Engineer: The target is the nitrogen fixation protein NifU from Streptomyces: MPWDDEQARTRVARTEELLTGLDSLPDGLAAARAQAALEALVALYGECLARVVDLAGATGGEQGAGLLRRLAEDELIGHLLLVHDLHPDPVPVRARRAVRELAEELSARGADLEVLELTDTAVRVRLTGGGCGCAAGSPELEQLVREGIAHRAPELERVTVETAPAAPARPLIPVDALLKGVRAPDPVLSARESG

The starting nanobody, numbered sequentially along its chain, is: QVQLVESGGALVQPGGSLRLSCAASGRIFSIVHYRWYRQAPGKEREWVAYISVGRYKPLYEDSVKGRFTISRDDARNTVYLQMNSLKPEDTAVYYCAALELTFLGPKEYWGQGTQVTVSS

Structure prediction before any mutation:
């Protein structure tokens, strides 16, 4: 029976708990053997996944590319593709996608995010805040940006977040009035104001 | 979790060679890559080299390209950094790092470091 998305998230969390439990086994030899067996099993299923990716690519044309894109867009499949180094998109493409998704999330808070420089090993982005109660360049927003990029492009060595004050939104209105537009709770890219 | 243990750091003369090892243990099956970093006294840590556990080719920082080679021994779960034509500016503590990509997000692991000193 296939899992729905909620069941999948629950099973993922349970799996991480079980794997963490192996670290507390008192017998180091038993723990090492368990890890080796898991590694072998993961490698076997990784090879199966690699063959699925190769078969999709061999279909060719728009149908093959469309299939690979849909596989990569699925949360659970996309994660496994990254773990096994099988993701069809190169690092820069995944990084730009991450920035685009973050920028959409941040726009609700009056912030903007743009790519300044991007290579196979580094990305430099500019975070420009809307300023209402959430200063651009807050450590919390920078950390959210770093984590969001790392989630889709973990290969990047250097993620540089440059902060710029919003071009002064000259006091068109008092700062207190702006707080309502920026401090809304955003469950993904929350500024501290959501409290 | 994952433990990383570096070894092989030593004092060597300029022009010499040295091979560093990074032995990985624990839950390593979701490690997606290994990296070497170095940190000279009073300086920021800098990236040196990268190796994927998959198909992605190794990458190097420009100042070490052609002199350093990163490699893996999967049977021993060990990553190596072969350093040739060593220069005094290569003097640093060298750190091995690994990135685990869990379903709950990325996790980074670091070794304790091994000292490399290049001096005449």
């Amino acid at each position: 029976m296939p899992w729905d998305d909620e069941q999948a998230r629950t099973r993922v969390a349970r799996t991480e708990e079980l794997l963490t439990g192996l670290d507390s086994l008192p017998d180091g030899l038993a723990a090492a053997r368990a890890q080796a067996a898991l590694e072998a099993l993961v490698a076997l299923y990784g090879e199966c996944l690699a063959r699925v990716v190769d078969l999709a690519g061999a279909t060719g044309g728009e149908q093959g590319a469309g299939l690979l894109r849909r596989l990569a867009e699925d949360e659970l499949i996309g994660h496994l593709l990254l773990v096994h180094d099988l993701h069809p998109d190169p690092v820069p493409v995944r990084a730009r996608r991450a920035v685009r998704e973050l920028a959409e999330e941040l726009s609700a808070r009056g912030a903007d995010l743009e790519v300044l420089e991007l290579t196979d090993t580094a990305v430099r982005v500019r975070l420009t805040g809307g300023g209402c109660g959430c200063a651009a360049g807050s450590p919390e927003l920078e950390q959210l940006v770093r984590e969001g990029i790392a989630h889709r492009a973990p290969e990047l060595e250097r993620v540089t977040v440059e902060t710029a004050p919003a071009a002064p939104a000259r006091p068109l209105i008092p700062v207190d009035a702006l707080l309502k537009g920026v401090r809304a709770p955003d469950p993904v890219l929350s500024a501290r104001e959501s409290g | 979790q994952v433990q990383l243990v570096e070894s092989g750091g030593a004092l060597v003369q300029p022009g010499g060679s040295l091979r560093l090892s990074c032995a990985a243990s624990g839950r390593i099956f979701s490690i997606v890559h290994y990296r070497w970093y170095r940190q000279a006294p009073g300086k920021e840590r800098e990236w040196v080299a990268y190796i994927s556990v998959g198909r992605y080719k190794p990458l190097y920082e420009d100042s070490v390209k052609g002199r350093f080679t990163i490699s893996r021994d999967d049977a021993r779960n060990t990553v190596y950094l072969q350093m040739n034509s060593l220069k005094p500016e290569d003097t640093a503590v060298y750190y091995c790092a690994a990135l685990e990509l869990t379903f709950l997000g990325p996790k980074e692991y670091w070794g304790q470091g091994t000292q490399v000193t290049v001096s005449s």

Analyst: All the structures and effects discussed here are predictions from a structural model, plausible but untested by experiment.

Engineer: What happens with T102H and G105Q, both in the binder's CDR3?

Analyst: Predicted affinity is lower, so the starting design stays as the reference. There, T102 rests against target E16 and G105 grazes target H151. The larger side chains may crowd the loop, but the variant cannot be placed reliably enough to tell.

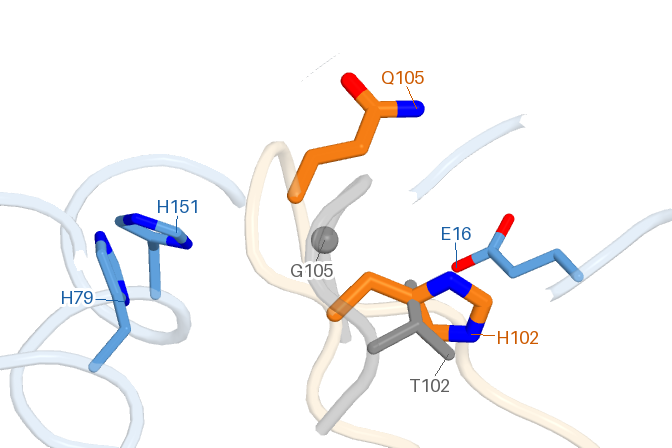
T102H and G105Q near target E16, H79 and H151, with old side chains in gray, new ones in orange and target residues in blue. These views use one predicted model apiece and draw its polar contacts as dashes; some don't hold up in repeat predictions, and the text doesn't count them.

Engineer: How about L59N in CDR2 with F103S in CDR3?

Analyst: Predicted affinity is about the same, and the reference is kept. F103 nestles among target V12, L76, H79 and L80, whereas serine meets target A13 and hydrogen-bonds to E16. Binder position 59 loses a faint contact with target T121. The nanobody also sits differently, so this does not show that serine can do phenylalanine's job in the original arrangement.

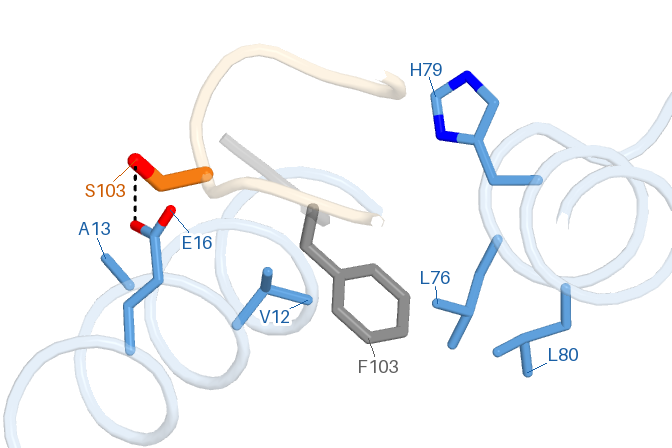
F103S with target V12, A13, E16, L76, H79 and L80.

Engineer: And R55F in CDR2 together with L101Y in CDR3?

Analyst: That pair is disfavored by the calculation and set aside. In the reference, R55 has a backbone hydrogen bond with target D85, and L101 lies against target L82, V83 and P154. Tyrosine may be too bulky or polar for that nonpolar patch, but the variant's placement is uncertain and either replacement could be responsible.

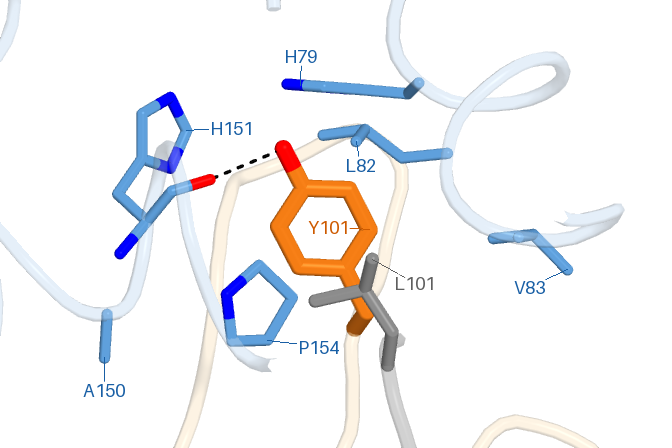
L101Y with target residues including L82, V83 and P154.

Engineer: What do R35E in CDR1 and G105Y in CDR3 do?

Analyst: They are predicted to weaken binding, so neither is kept. R35 forms a salt bridge with target E157 and a hydrogen bond to the backbone of target L156. Glutamate would plausibly repel E157, while tyrosine adds bulk near target H151. Both explanations are inferences, since no dependable complex emerges.

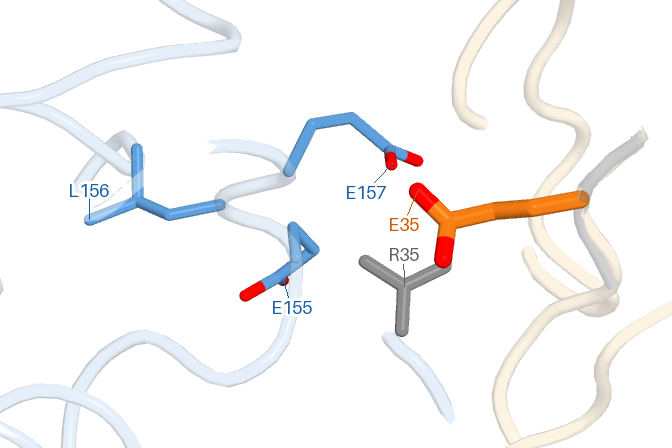
R35E, overlaid on the reference pose, beside target E155, L156 and E157.

Engineer: What about F29L in CDR1 and V53N in CDR2?

Analyst: Predicted affinity increases greatly, and this variant becomes the reference. V53 has no stable partner, but asparagine hydrogen-bonds to the backbone of target V83 and lies against target D85, with a backbone hydrogen bond there too. Leucine only brushes target E39, giving up F29's packing against L19, L38, E39 and V42.

Nearby, binder R27 gains a salt bridge with target D23 and a hydrogen bond to the L19 backbone, and binder S30 gains a backbone hydrogen bond with target E39. The smaller residue may let CDR1 settle differently, though the two replacements cannot be separated here.

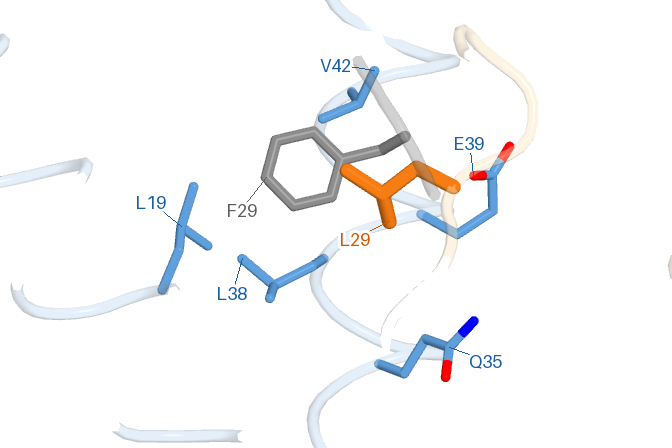
F29L with target L19, Q35, L38, E39 and V42.

Engineer: How do G26S and R27P in CDR1 compare with that?

Analyst: Predicted affinity is far lower, and the reference stands. G26 only skims target Q35, but R27 supplies those links to target D23 and L19. Proline cannot form the salt bridge and restricts the backbone, and losing glycine may stiffen the loop further. The variant's own contacts are too uncertain to describe.

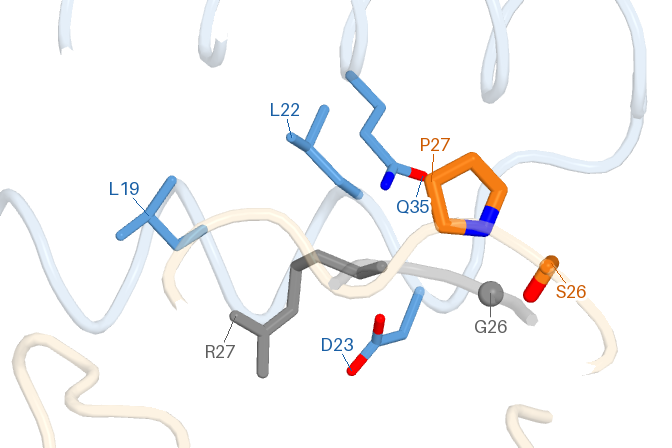
G26S and R27P, overlaid on the reference pose, near target L19, L22, D23 and Q35.

Engineer: Suppose the replacements are H33P in CDR1 and Y56K in CDR2.

Analyst: The calculation favors them, and both carry forward. Proline gives up H33's hydrogen bond to target D85. Lysine keeps packing and a backbone hydrogen bond with D85, but loses tyrosine's bond to target H87 and sits near the like-charged target R94.

These local changes do not explain the gain. It may come from CDR3, where L101 and T102 gain backbone hydrogen bonds with target H79 and H151, respectively, and L101 picks up target L82. Binder N53 and P106, however, lose contacts with target D85 and A150.

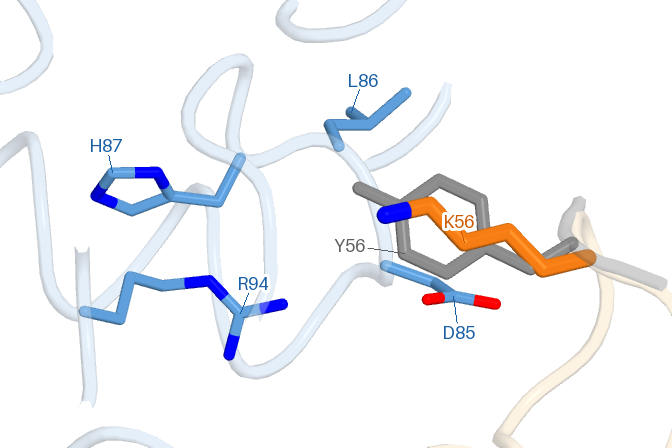
Y56K with target D85, L86, H87 and R94.

Engineer: What is the effect of R55I in CDR2 with G105H in CDR3?

Analyst: Predicted affinity decreases sharply, so both are dropped. In the current reference, R55 forms a salt bridge with target E47 and lies along D85 and L86. Isoleucine, shorter and uncharged, hardly reaches D85. Histidine at 105 stays as marginal to target H151 as glycine, so the lost arginine is the likelier cause, though binder L101 also loses target V83.

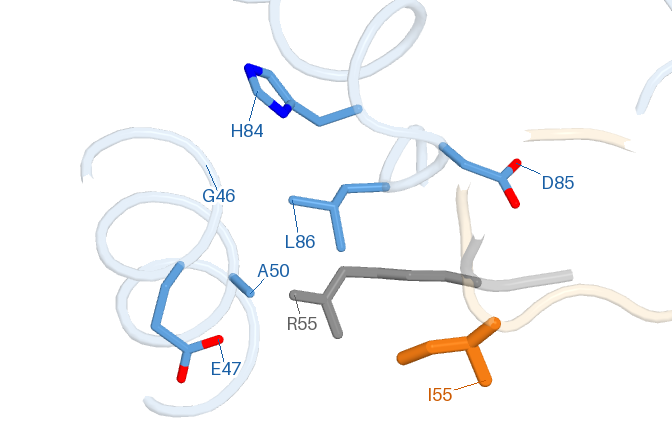
R55I with target residues including E47, D85 and L86.

Engineer: And K56Q in CDR2 with F103M in CDR3?

Analyst: This variant is predicted to weaken binding and is not adopted. Glutamine removes the like charge near target R94, but the backbone hydrogen bond with D85 goes too. Methionine keeps F103's contacts with target V12, E75, L76 and H79 while losing R9 and H151. The aromatic ring may fill this site more fully, although either replacement could matter.

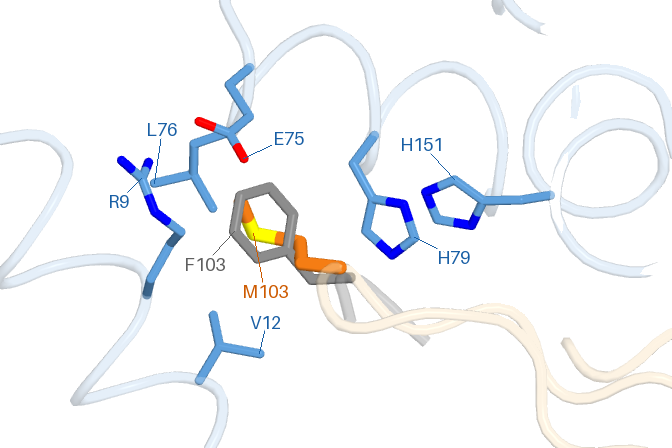
F103M with target R9, V12, E75, L76, H79 and H151.

Engineer: How does I31W in CDR1 fare alongside R55H in CDR2?

Analyst: It is strongly disfavored by the calculation, leaving the reference in place. Tryptophan meets the same target residues as isoleucine, V42 and V83, though binder L29 loses target L38 and E39. Histidine forfeits the salt bridge to target E47 and most of the packing around D85. As with R55I, this suggests the acidic patch prefers a long, positive side chain.

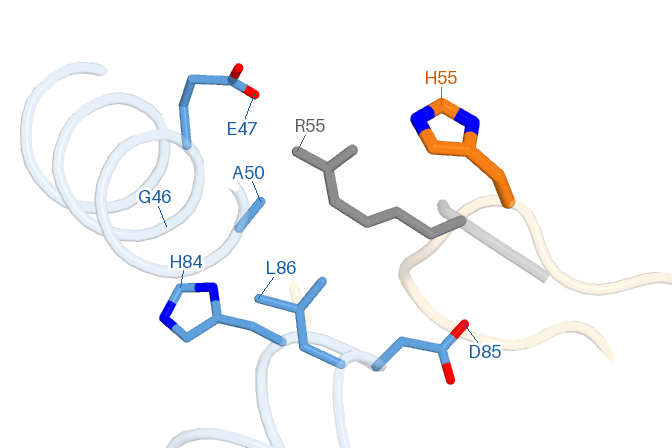
R55H with target residues including E47, D85 and L86.

Engineer: What about Y50R in CDR2 and L99V in CDR3?

Analyst: Predicted affinity is essentially unchanged, so the reference remains. Arginine keeps tyrosine's contact with target E155 and adds a salt bridge to E157, but both replaced positions lose their packing against target P154. The added attraction and lost packing may roughly cancel.

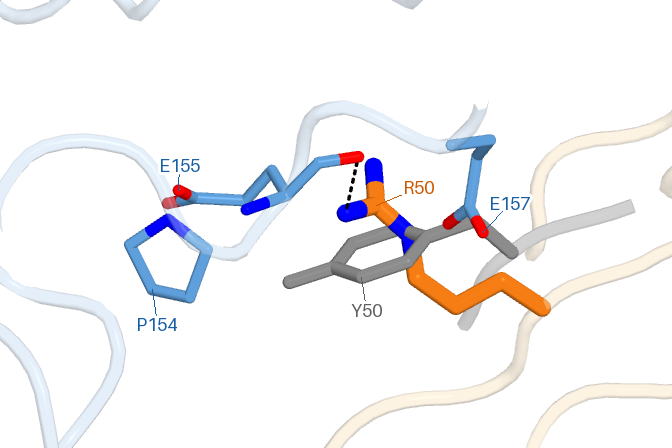
Y50R with target P154, E155 and E157.

Engineer: What follows from S30P in CDR1 and L101G in CDR3?

Analyst: Predicted affinity is much lower, and neither is retained. Proline touches target E39 and V42 but lacks the hydroxyl and backbone NH of serine, and the hydrogen bonds to E39 disappear. Glycine has no side chain to replace leucine against target L82, V83 and P154. Either loss could be costly.

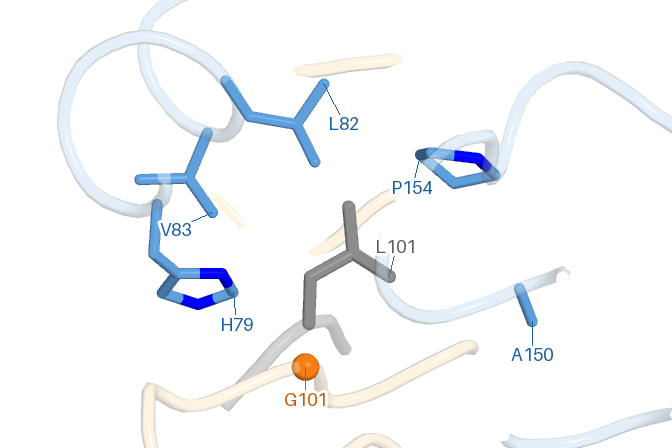
L101G with target H79, L82, V83, A150 and P154.

Engineer: And G54R with K56Y, both in CDR2?

Analyst: They are predicted to strengthen binding, giving a new reference. G54 scarcely meets target D85. Arginine forms a salt bridge with target E47, hydrogen-bonds to the backbones of G46 and H84, and lies along D85 and L86, with a backbone hydrogen bond to D85. The restored Y56 makes little contact, so arginine probably contributes most, although removing lysine from beside target R94 may also help.

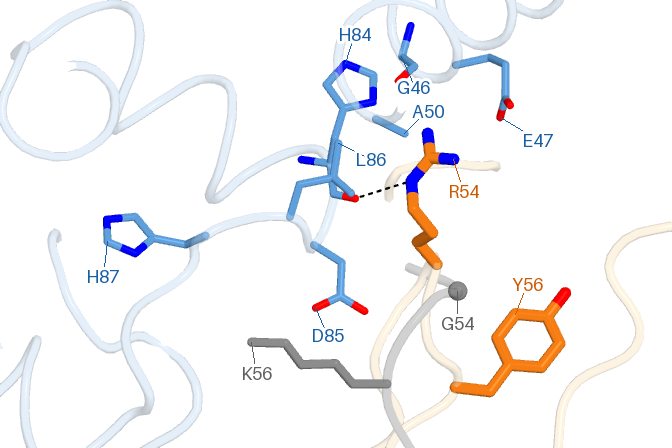
G54R and K56Y with target residues including G46, E47, H84, D85 and L86.

Engineer: How about I28T in CDR1 with F103D in CDR3?

Analyst: Predicted affinity decreases steeply, and the reference holds. I28 sits against the hydrophobic target residues L19, L38 and V42, while F103 lies against target R9, V12, E75, L76 and H79. Threonine offers less nonpolar surface, and aspartate could bury a charge near target E75. With no trustworthy placement for the variant, these remain possibilities.

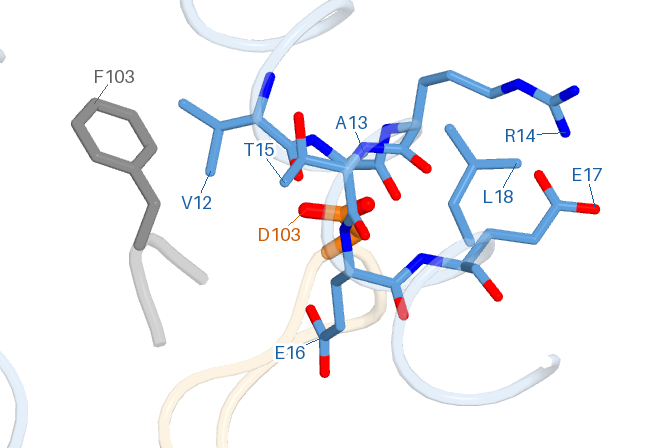
F103D, overlaid on the reference pose, with target V12 through L18.

Engineer: What do L29F in CDR1 and G105A in CDR3 give?

Analyst: Predicted affinity is lower, so they are left out. L29 has a backbone hydrogen bond with target E39, whereas phenylalanine finds no lasting contact. Alanine trades glycine's slight touch on target H151 for one on E147. Binder I28 also loses target L19, and binder F103 its backbone hydrogen bond with target H79. This fits a preference for leucine at 29 without isolating it.

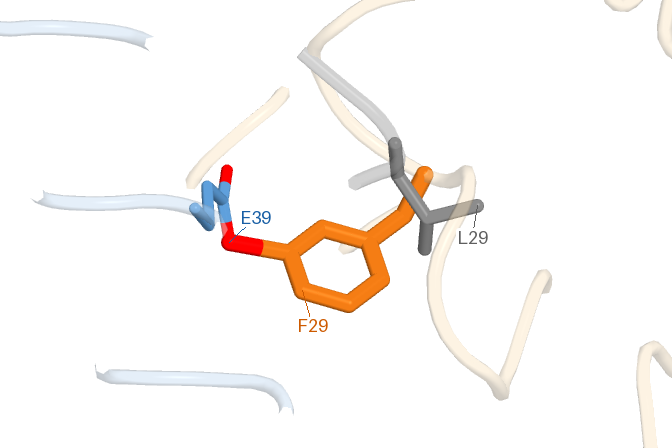
L29F beside target E39.

Engineer: Which design ranks highest overall?

Analyst: The one carrying F29L, H33P, V53N and G54R, with tyrosine again at 56. Its predicted affinity is far higher than the starting design's, and its interface is modelled with confidence. Its sequence is: QVQLVESGGALVQPGGSLRLSCAASGRILSIVPYRWYRQAPGKEREWVAYISNRRYKPLYEDSVKGRFTISRDDARNTVYLQMNSLKPEDTAVYYCAALELTFLGPKEYWGQGTQVTVSS

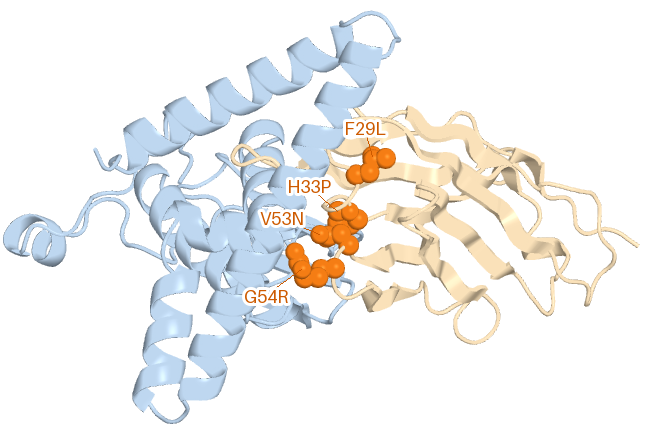
The whole final complex, with the target pale blue, the binder pale orange and side chains that differ from the start as orange spheres.

Engineer: What does this target want from a binder?

Analyst: The predictions favor arginines facing its acidic residues: binder R27 at target D23, R35 at E157, R54 at E47 and R55 at D85. They also favor hydrophobic side chains on its helices, with binder I28 against target L19, L38 and V42, I31 against V42 and V83, L101 against L82 and V83, and F103 against V12, L76 and H79. Small polar residues add hydrogen bonds, from binder S30 to target E39, S52 to D85 and N53 to the V83 backbone. Leucine appears preferable to phenylalanine at binder position 29.

The calculation disfavors variants that remove the binder's arginine at 27, 35 or 55, put proline at 30, change L101 to glycine or tyrosine, or enlarge G105. Variants with methionine or aspartate at 103 also rank lower, while the serine variant holds level in a different pose. Because every replacement comes paired with another, these preferences at single positions remain inferences.